# Interface replacements in a nanobody designed against a RelE/ParE family toxin

The target is a RelE/ParE family toxin from a type II toxin-antitoxin system of Pseudonocardiaceae. The site is a largely helical surface, where small nonpolar side chains lie between a glycine-containing loop and an acidic residue. The binder is a 125-residue nanobody.

Target sequence: MRQPIWRYYEAPGGGQTAAREIAKELGGDVRLVAKLAGLQDRITSGETLPRDCTPLGDGLVEARLSVQRNEWRLFYAVREDGLVLLALCFAAKKSQTIPRMIKQARKRLAEWDRRV

Starting binder sequence: DVQLVESGGGLVQPGGSLRLSCAASGRTINNSIIGWFRQAPGKEREFVVAIYRGIIVYDAVSLEGRFTISRDNAKNTVYLQINSLRPEDTAVYYCASLRPTESSSSIESGNYDYWGQGTLVTVSS

Folding the sequences together gives this model.
């Protein structure tokens, strides 16, 4: 079976993009880049660790990473029959609340789903 | 394993713009951090900006966002757009590649695995 590929949410017109938001949160931290890369690779291969992910329903998933005492969340969705991993938002817990991140992710996923 | 070749340097006027290229061969750079560094005459090499998988990893604070990095994966090439050029931007610009690991170092001091030969940018005074 083909492994899924990562895609990054991009609003119609290109204004809001998950890739740009991820870049902002990474802030030049190589350790955080390595942690995100590792998490994404484990999700892709289906080899997630017990604390990596929490399913939120309707294909939406909360993925976690931490460096030292700081925590981030990546919200993504599984789409196109498991062939696409759609990154919807990424934020540090200290800069956004989890409910706000979930709300944004659901809004973006709903917009993505209407394009079909 | 990876060869990096910078191009696009030259002589420019203050306030001008220039786009540098970092072409990679031998291996795709999709899974590497590609960083830009520069070294002015008589100074130590300093970090400019880096990119990973289309994500901007970090800008040097002293550059005030005048440097924009982008990637073209089809061409295996990274670009550095330099805007509002100043005489102090005169330097040899190098690209370098680093595979991120969870035992990572600082992106600014990083032990980058491969380095290009450099391209000279001169900003007239």
């Amino acid at each position: 079976m083909r492994q899924p590929i990562w895609r990054y949410y991009e609003a119609p017109g290109g204004g809001q993009t998950a890739a740009r938001e991820i870049a902002k949160e990474l802030g030049g931290d190589v350790r955080l880049v390595a942690k995100l890369a590792g998490l994404q690779d484990r999700i892709t291969s289906g080899e997630t660790l017990p604390r990596d992910c929490t399913p939120l329903g309707d294909g939406l998933v909360e993925a976690r990473l931490s460096v030292q005492r700081n925590e981030w969340r990546l919200f993504y969705a599984v789409r196109e029959d498991g062939l696409v991993l759609l990154a919807l938002c990424f934020a540090a817990k200290k800069s956004q609340t989890i409910p706000r991140m979930i709300k944004q992710a659901r809004k973006r996923l709903a917009e993505w789903d209407r394009r079909v | 394993d990876v060869q990096l070749v910078e191009s696009g340097g030259g002589l420019v006027q203050p306030g001008g713009s220039l786009r540098l290229s970092c072409a990679a061969s031998g291996r795709t750079i999709n899974n590497s951090i590609i960083g830009w560094f520069r070294q002015a005459p008589g100074k130590e090499r300093e970090f400019v900006v880096a990119i990973y998988r289309g994500i901007i990893v970090y800008d040097a604070v002293s550059l005030e966002g005048r440097f924009t990095i982008s990637r073209d994966n089809a061409k295996n090439t990274v670009y550095l757009q330099i805007n509002s050029l100043r005489p102090e931007d005169t330097a040899v610009y190098y690209c370098a590649s680093l595979r991120p690991t969870e035992s990572s170092s600082s992106i600014e001091s990083g032990n980058y695995d491969y380095w290009g030969q450099g391209t000279l940018v001169t900003v007239s005074s």

Every structure and binding outcome described here is computed rather than measured. Numbering runs sequentially along each chain and follows no antibody scheme. All replacements are in the binder, and each mutant is compared with the parent sequence, meaning the best design up to that point.

In the starting model, binder Ile33 (CDR1), Tyr52 and Val57 (CDR2), and Pro100 (CDR3) converge on target Val33. Binder Ile56 meets target Ala23, while binder Tyr58 and Ile107 lie against the target loop at Gly28. Binder Arg53 forms a salt bridge with target Asp41.

## The nonpolar surface around target Val30 and Val33

The binder is first altered by alanine in place of Leu98 and threonine in place of Ile107. Its predicted grip on the target is thereby greatly loosened. In the parent sequence, Leu98 only grazes target Val30, whereas Ile107 rests against Gly28 and Val30. The mutant has no reliable bound orientation. Lost nonpolar surface is a plausible cause, though the two replacements cannot be separated, and neither is kept.

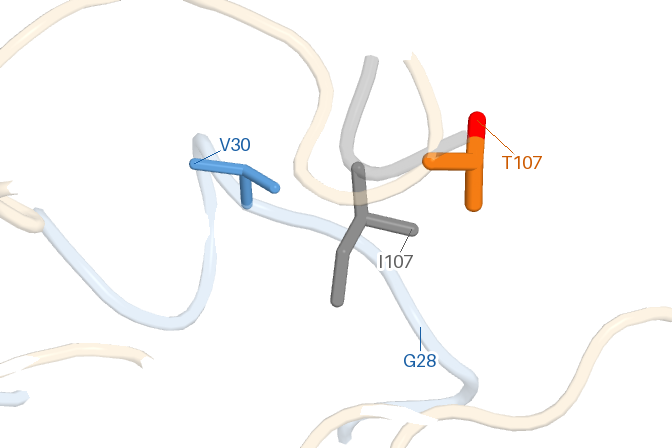
Threonine in place of Ile107, overlaid on the earlier pose near target Gly28 and Val30, with the old side chain gray, the new one orange and target residues blue. Throughout, dashed lines are the polar contacts of just the one model drawn; the text goes by what most predictions agree on, which may be fewer bonds.

Our model suggests that isoleucine in place of Val57, with histidine in place of Pro100, severely hinders recognition of the target. Both original residues contact target Val33, and Pro100 also meets Ala34. Larger side chains may crowd this helix, but the mutant's placement is too uncertain to show it. The parent sequence stands.

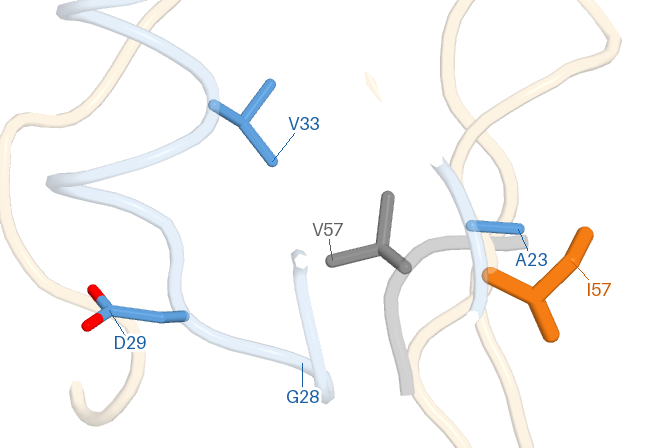
Isoleucine in place of Val57, overlaid on the earlier pose with target Ala23, Gly28, Asp29 and Val33.

With serine in place of Pro100 as its only change, the binder is predicted to bind more loosely. The proline ring lies against target Val33 and Ala34, and no dependable complex emerges without it. Serine is polar and frees the backbone, so it may sacrifice both nonpolar contact and loop rigidity. Proline is retained.

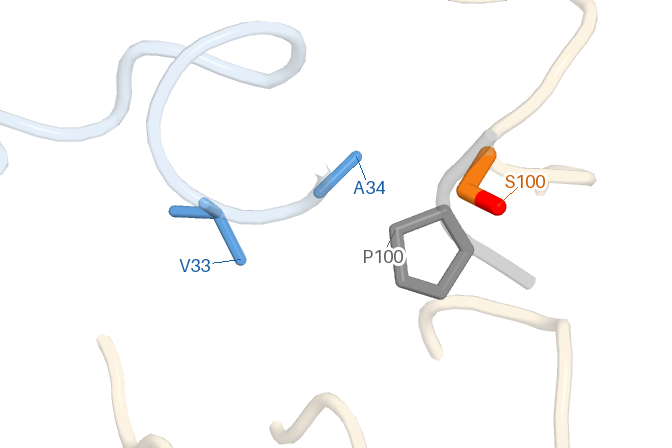
Serine in place of Pro100, beside target Val33 and Ala34.

Following the introduction of arginine in place of Pro100 and serine in place of Thr101, the binder is expected to bind far less tightly. Thr101 only brushes target Ala34, so suspicion falls on the long, charged arginine, which seems ill suited to the proline's nonpolar neighbors. This remains an inference, since the mutant cannot be placed reliably. Both replacements are dropped.

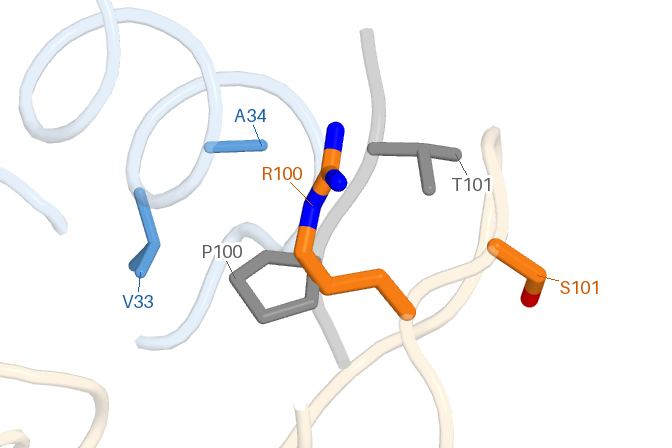
Arginine in place of Pro100 and serine in place of Thr101, near target Val33 and Ala34.

What glutamine in place of Ile33 does to predicted binding is weaken it sharply. The binder's isoleucine spans target Val30 and Val33, and the mutant finds no settled position. The valine side chains offer an amide no hydrogen-bond partner, which probably makes it costly to bury. Isoleucine stays.

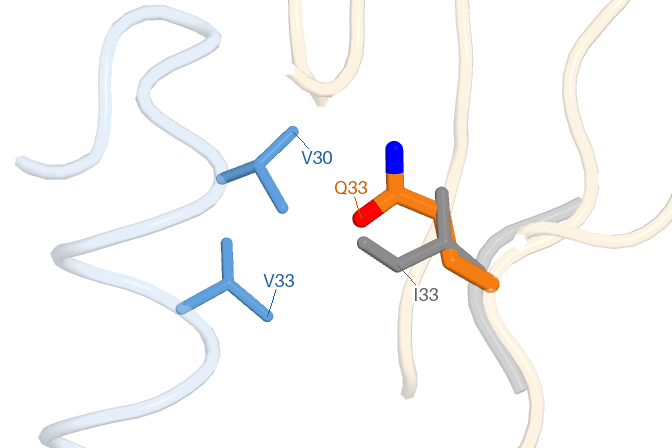
Glutamine in place of Ile33, overlaid on the earlier pose with target Val30 and Val33.

Against the target, arginine in place of Tyr52 makes for a much worse binder in the prediction. Tyrosine covers target Val33 and Ala37, while the arginine mutant yields no trustworthy complex. A flexible, charged chain is probably a poor substitute for a flat ring on this surface, and the replacement is discarded.

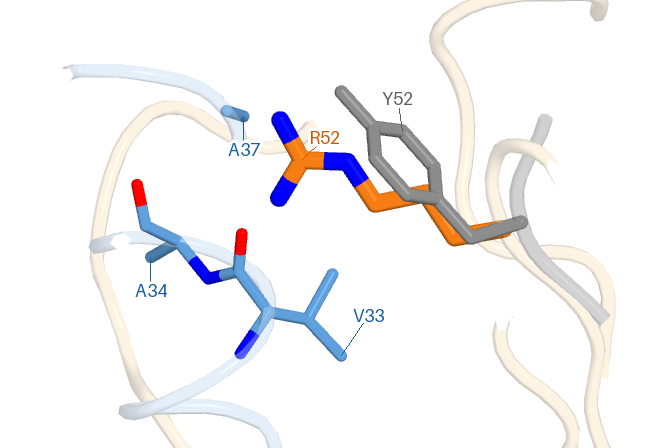
Arginine in place of Tyr52, overlaid on the earlier pose with target Val33, Ala34 and Ala37.

The binder is next altered by isoleucine in place of Val57 and phenylalanine in place of Ile107, and its modelled grip is loosened. The original residues meet target Val33 and the Gly28–Val30 stretch, respectively, but the mutant's contacts cannot be assigned. Both new residues are nonpolar, which suggests that size and shape also matter at one or both positions. Neither is carried forward.

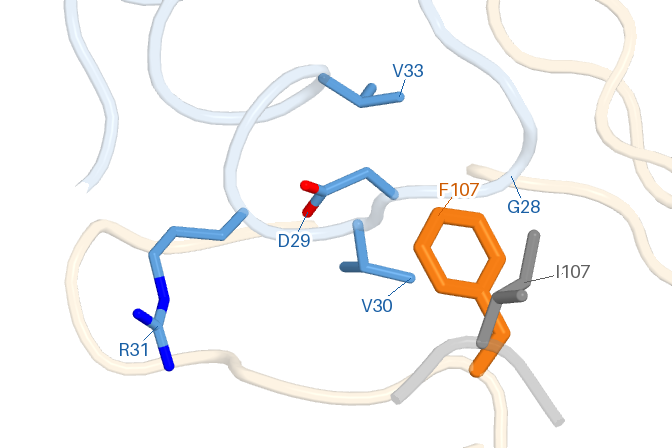
Phenylalanine in place of Ile107, overlaid on the earlier pose with target Gly28, Asp29, Val30, Arg31 and Val33.

Our model suggests that glutamine in place of Ile33, now with aspartate in place of Glu102, strongly hinders recognition. Glu102 has only glancing contact with target Arg31, Ala34 and Lys35, and the mutant lacks a well-defined binding mode. The glutamine alone already gives a large loss, so aspartate need not be responsible. The starting design remains the parent sequence.

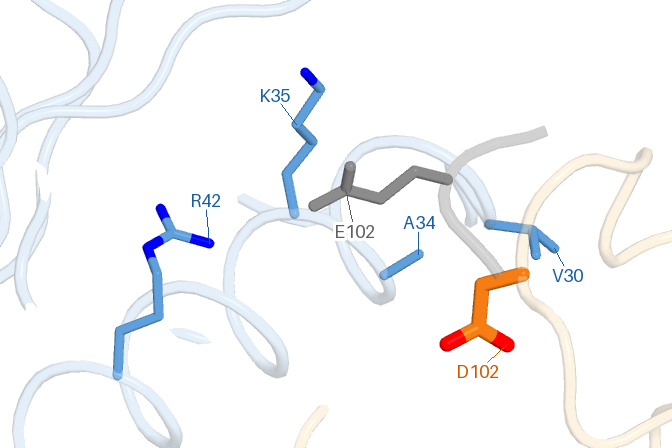
Aspartate in place of Glu102, overlaid on the earlier pose with target Val30, Ala34, Lys35 and Arg42.

## The target loop at Gly28 and the adjoining helix

Once it carries glycine in place of Ser104 and leucine in place of Ser106, the binder is predicted to bind far more tightly. Both serines merely skim target Val30, with Ser104 also near Arg31. Now Gly104 and Leu106 form backbone-to-backbone hydrogen bonds with target Val30 and Gly28, respectively, and the leucine also rests against Gly28. The binder shifts, bringing its Ile55 onto target Val33 and taking its Ile107 off Gly28. Glycine may permit a closer approach while leucine shelters the paired backbones, although neither is tested alone. This mutant becomes the parent sequence.

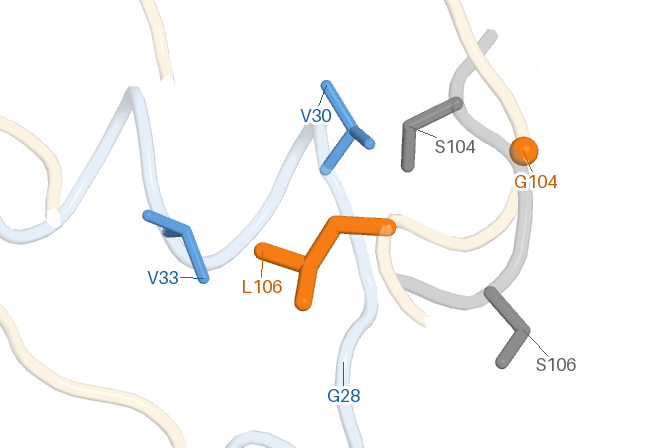
Glycine in place of Ser104 and leucine in place of Ser106 near target Gly28, Val30 and Val33, with the old binder overlaid on the new pose.

Following a change to asparagine in place of Tyr52 and leucine in place of Ile55, the binder is expected to bind much less tightly. In the parent sequence, Tyr52 covers target Val33, Ala34 and Ala37, and Ile55 covers Val33, Leu36 and Ala37. Asparagine makes no persistent contact, and leucine only grazes target Tyr8 and Ala19. As the binder moves, its Tyr58 gains target Gly28, but its Ile33 loses Val30. Uncovering the helix probably explains the decline, and the pair is dropped.

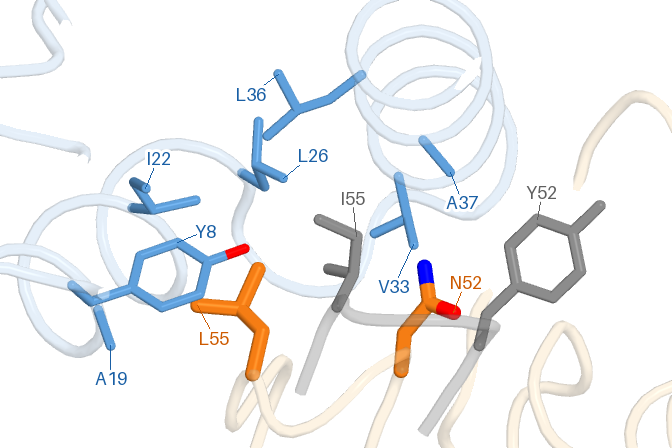
Asparagine in place of Tyr52 and leucine in place of Ile55, with target residues including Tyr8, Ala19, Val33, Leu36 and Ala37.

What aspartate in place of Glu102 does to computed binding, on its own, is leave it about as it is. Glutamate lightly touches target Val30 and Arg31, and the shorter aspartate brushes only Val30. Keeping the charge at so peripheral a position apparently changes little. The parent sequence keeps glutamate.

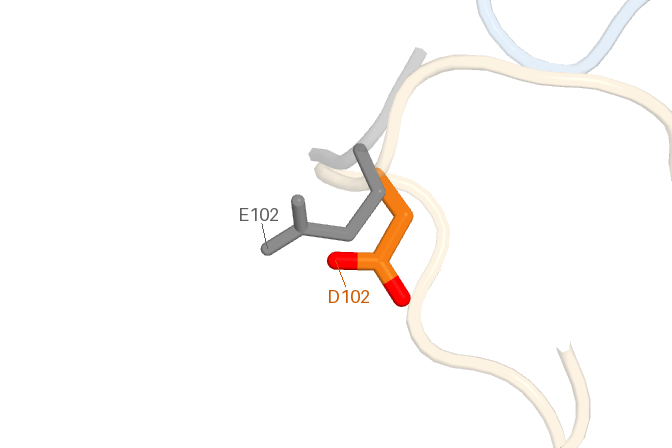
Aspartate in place of Glu102, with no target residue close enough to be drawn.

Glycine in place of Tyr52, with phenylalanine in place of Leu106, makes for a far worse predicted binder. The mutant removes the ring covering target Val33, Ala34 and Ala37 and enlarges the residue paired with Gly28, leaving no credible bound arrangement. The result fits the other losses involving Tyr52, but phenylalanine may contribute. Neither replacement is kept.

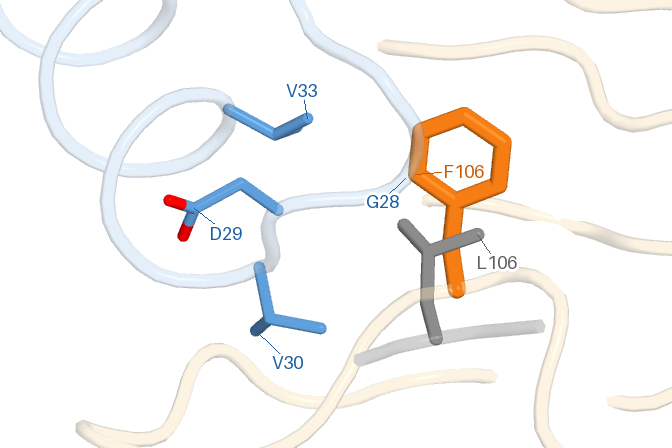
Phenylalanine in place of Leu106, near target Gly28, Asp29, Val30 and Val33.

## The CDR2 and CDR3 flanks of the site

The binder is altered by serine in place of Glu102, and its predicted grip is thereby tightened. Serine touches target Val30 and Arg31 as lightly as glutamate does, so the local contacts do not explain the gain. Elsewhere, binder framework residue Glu64 comes to rest against target Arg20. Since aspartate makes little difference, removing the charge may matter more than shortening the side chain. Ser102 enters the parent sequence.

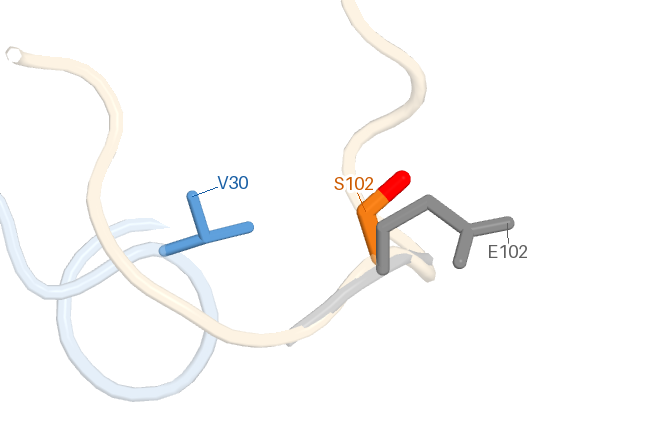
Serine in place of Glu102, beside target Val30.

Our model suggests that threonine in place of Gly54, with proline in place of Ser109, enhances recognition. Glycine scarcely reaches Tyr8 on a target strand, whereas threonine lies against it and hydrogen-bonds to both Tyr8 and the helical Gln40. Its methyl and hydroxyl groups appear to suit this partly polar edge. Binder position 109 makes no lasting target contact before or after, though proline could help by stiffening CDR3. The credit cannot be divided, and both join the parent sequence.

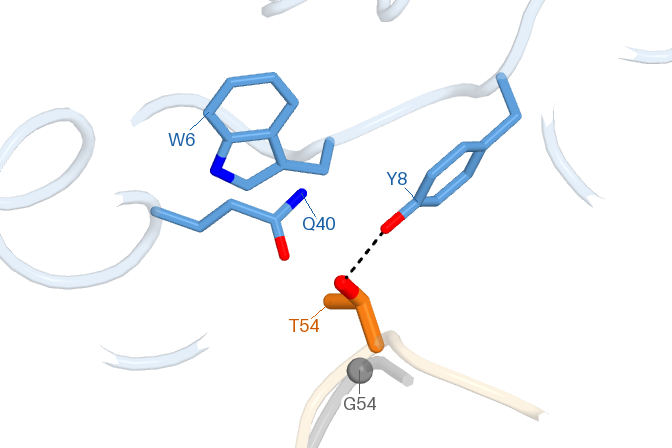
Threonine in place of Gly54, with target Trp6, Tyr8 and Gln40.

Once it has isoleucine in place of Leu106, the binder is predicted to bind about as before. Isoleucine preserves the backbone hydrogen bond and contact with target Gly28 and also reaches Val30 and Val33, while binder Tyr58 gains target Ala23. The added contacts bring no clear benefit, perhaps because either residue supports the backbone pairing. Leucine is retained.

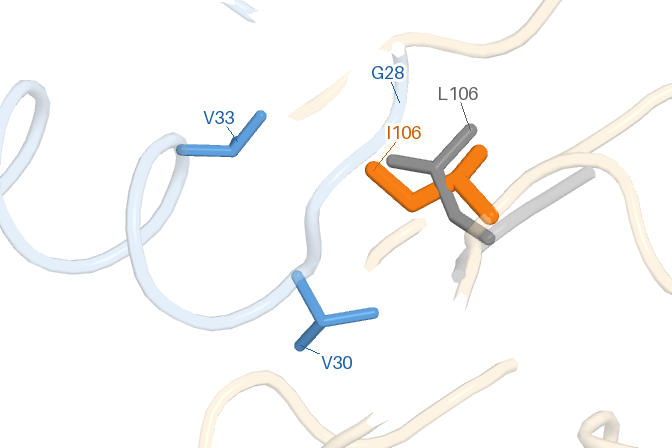
Isoleucine in place of Leu106, near target Gly28, Val30 and Val33.

## The interface as a whole

The best design carries Thr54, Ser102, Gly104, Leu106 and Pro109. It is predicted to bind far better than the starting design, and its interface is modelled with confidence.

Final binder sequence: DVQLVESGGGLVQPGGSLRLSCAASGRTINNSIIGWFRQAPGKEREFVVAIYRTIIVYDAVSLEGRFTISRDNAKNTVYLQINSLRPEDTAVYYCASLRPTSSGSLIEPGNYDYWGQGTLVTVSS

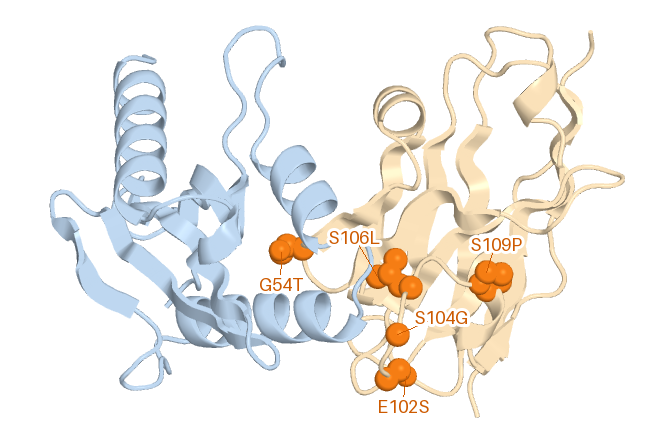
The whole final complex, with the target pale blue, the binder pale orange and side chains that differ from the start as orange spheres.

The predictions favor nonpolar cover for the target helix from Val30 to Ala37, supplied by aliphatic binder residues Ile33 and Ile55 and aromatic Tyr52. On one flank, they favor glycine at binder position 104 and leucine or isoleucine at 106, with backbone hydrogen bonds to target Val30 and Gly28. On the other, they favor a small hydroxyl-bearing residue, Thr54 (tested only with Pro109), facing target Tyr8 and Gln40, and neutral serine is preferred to an acid at peripheral position 102. Binder Arg53 and Glu64 meet the oppositely charged target Asp41 and Arg20, although neither binder residue is varied.

The predictions disfavor polar or charged replacements over the target's valines, as seen at binder positions 33, 52 and 100 in the starting design. Paired increases in bulk at position 57 and either 100 or 107 also fare poorly there.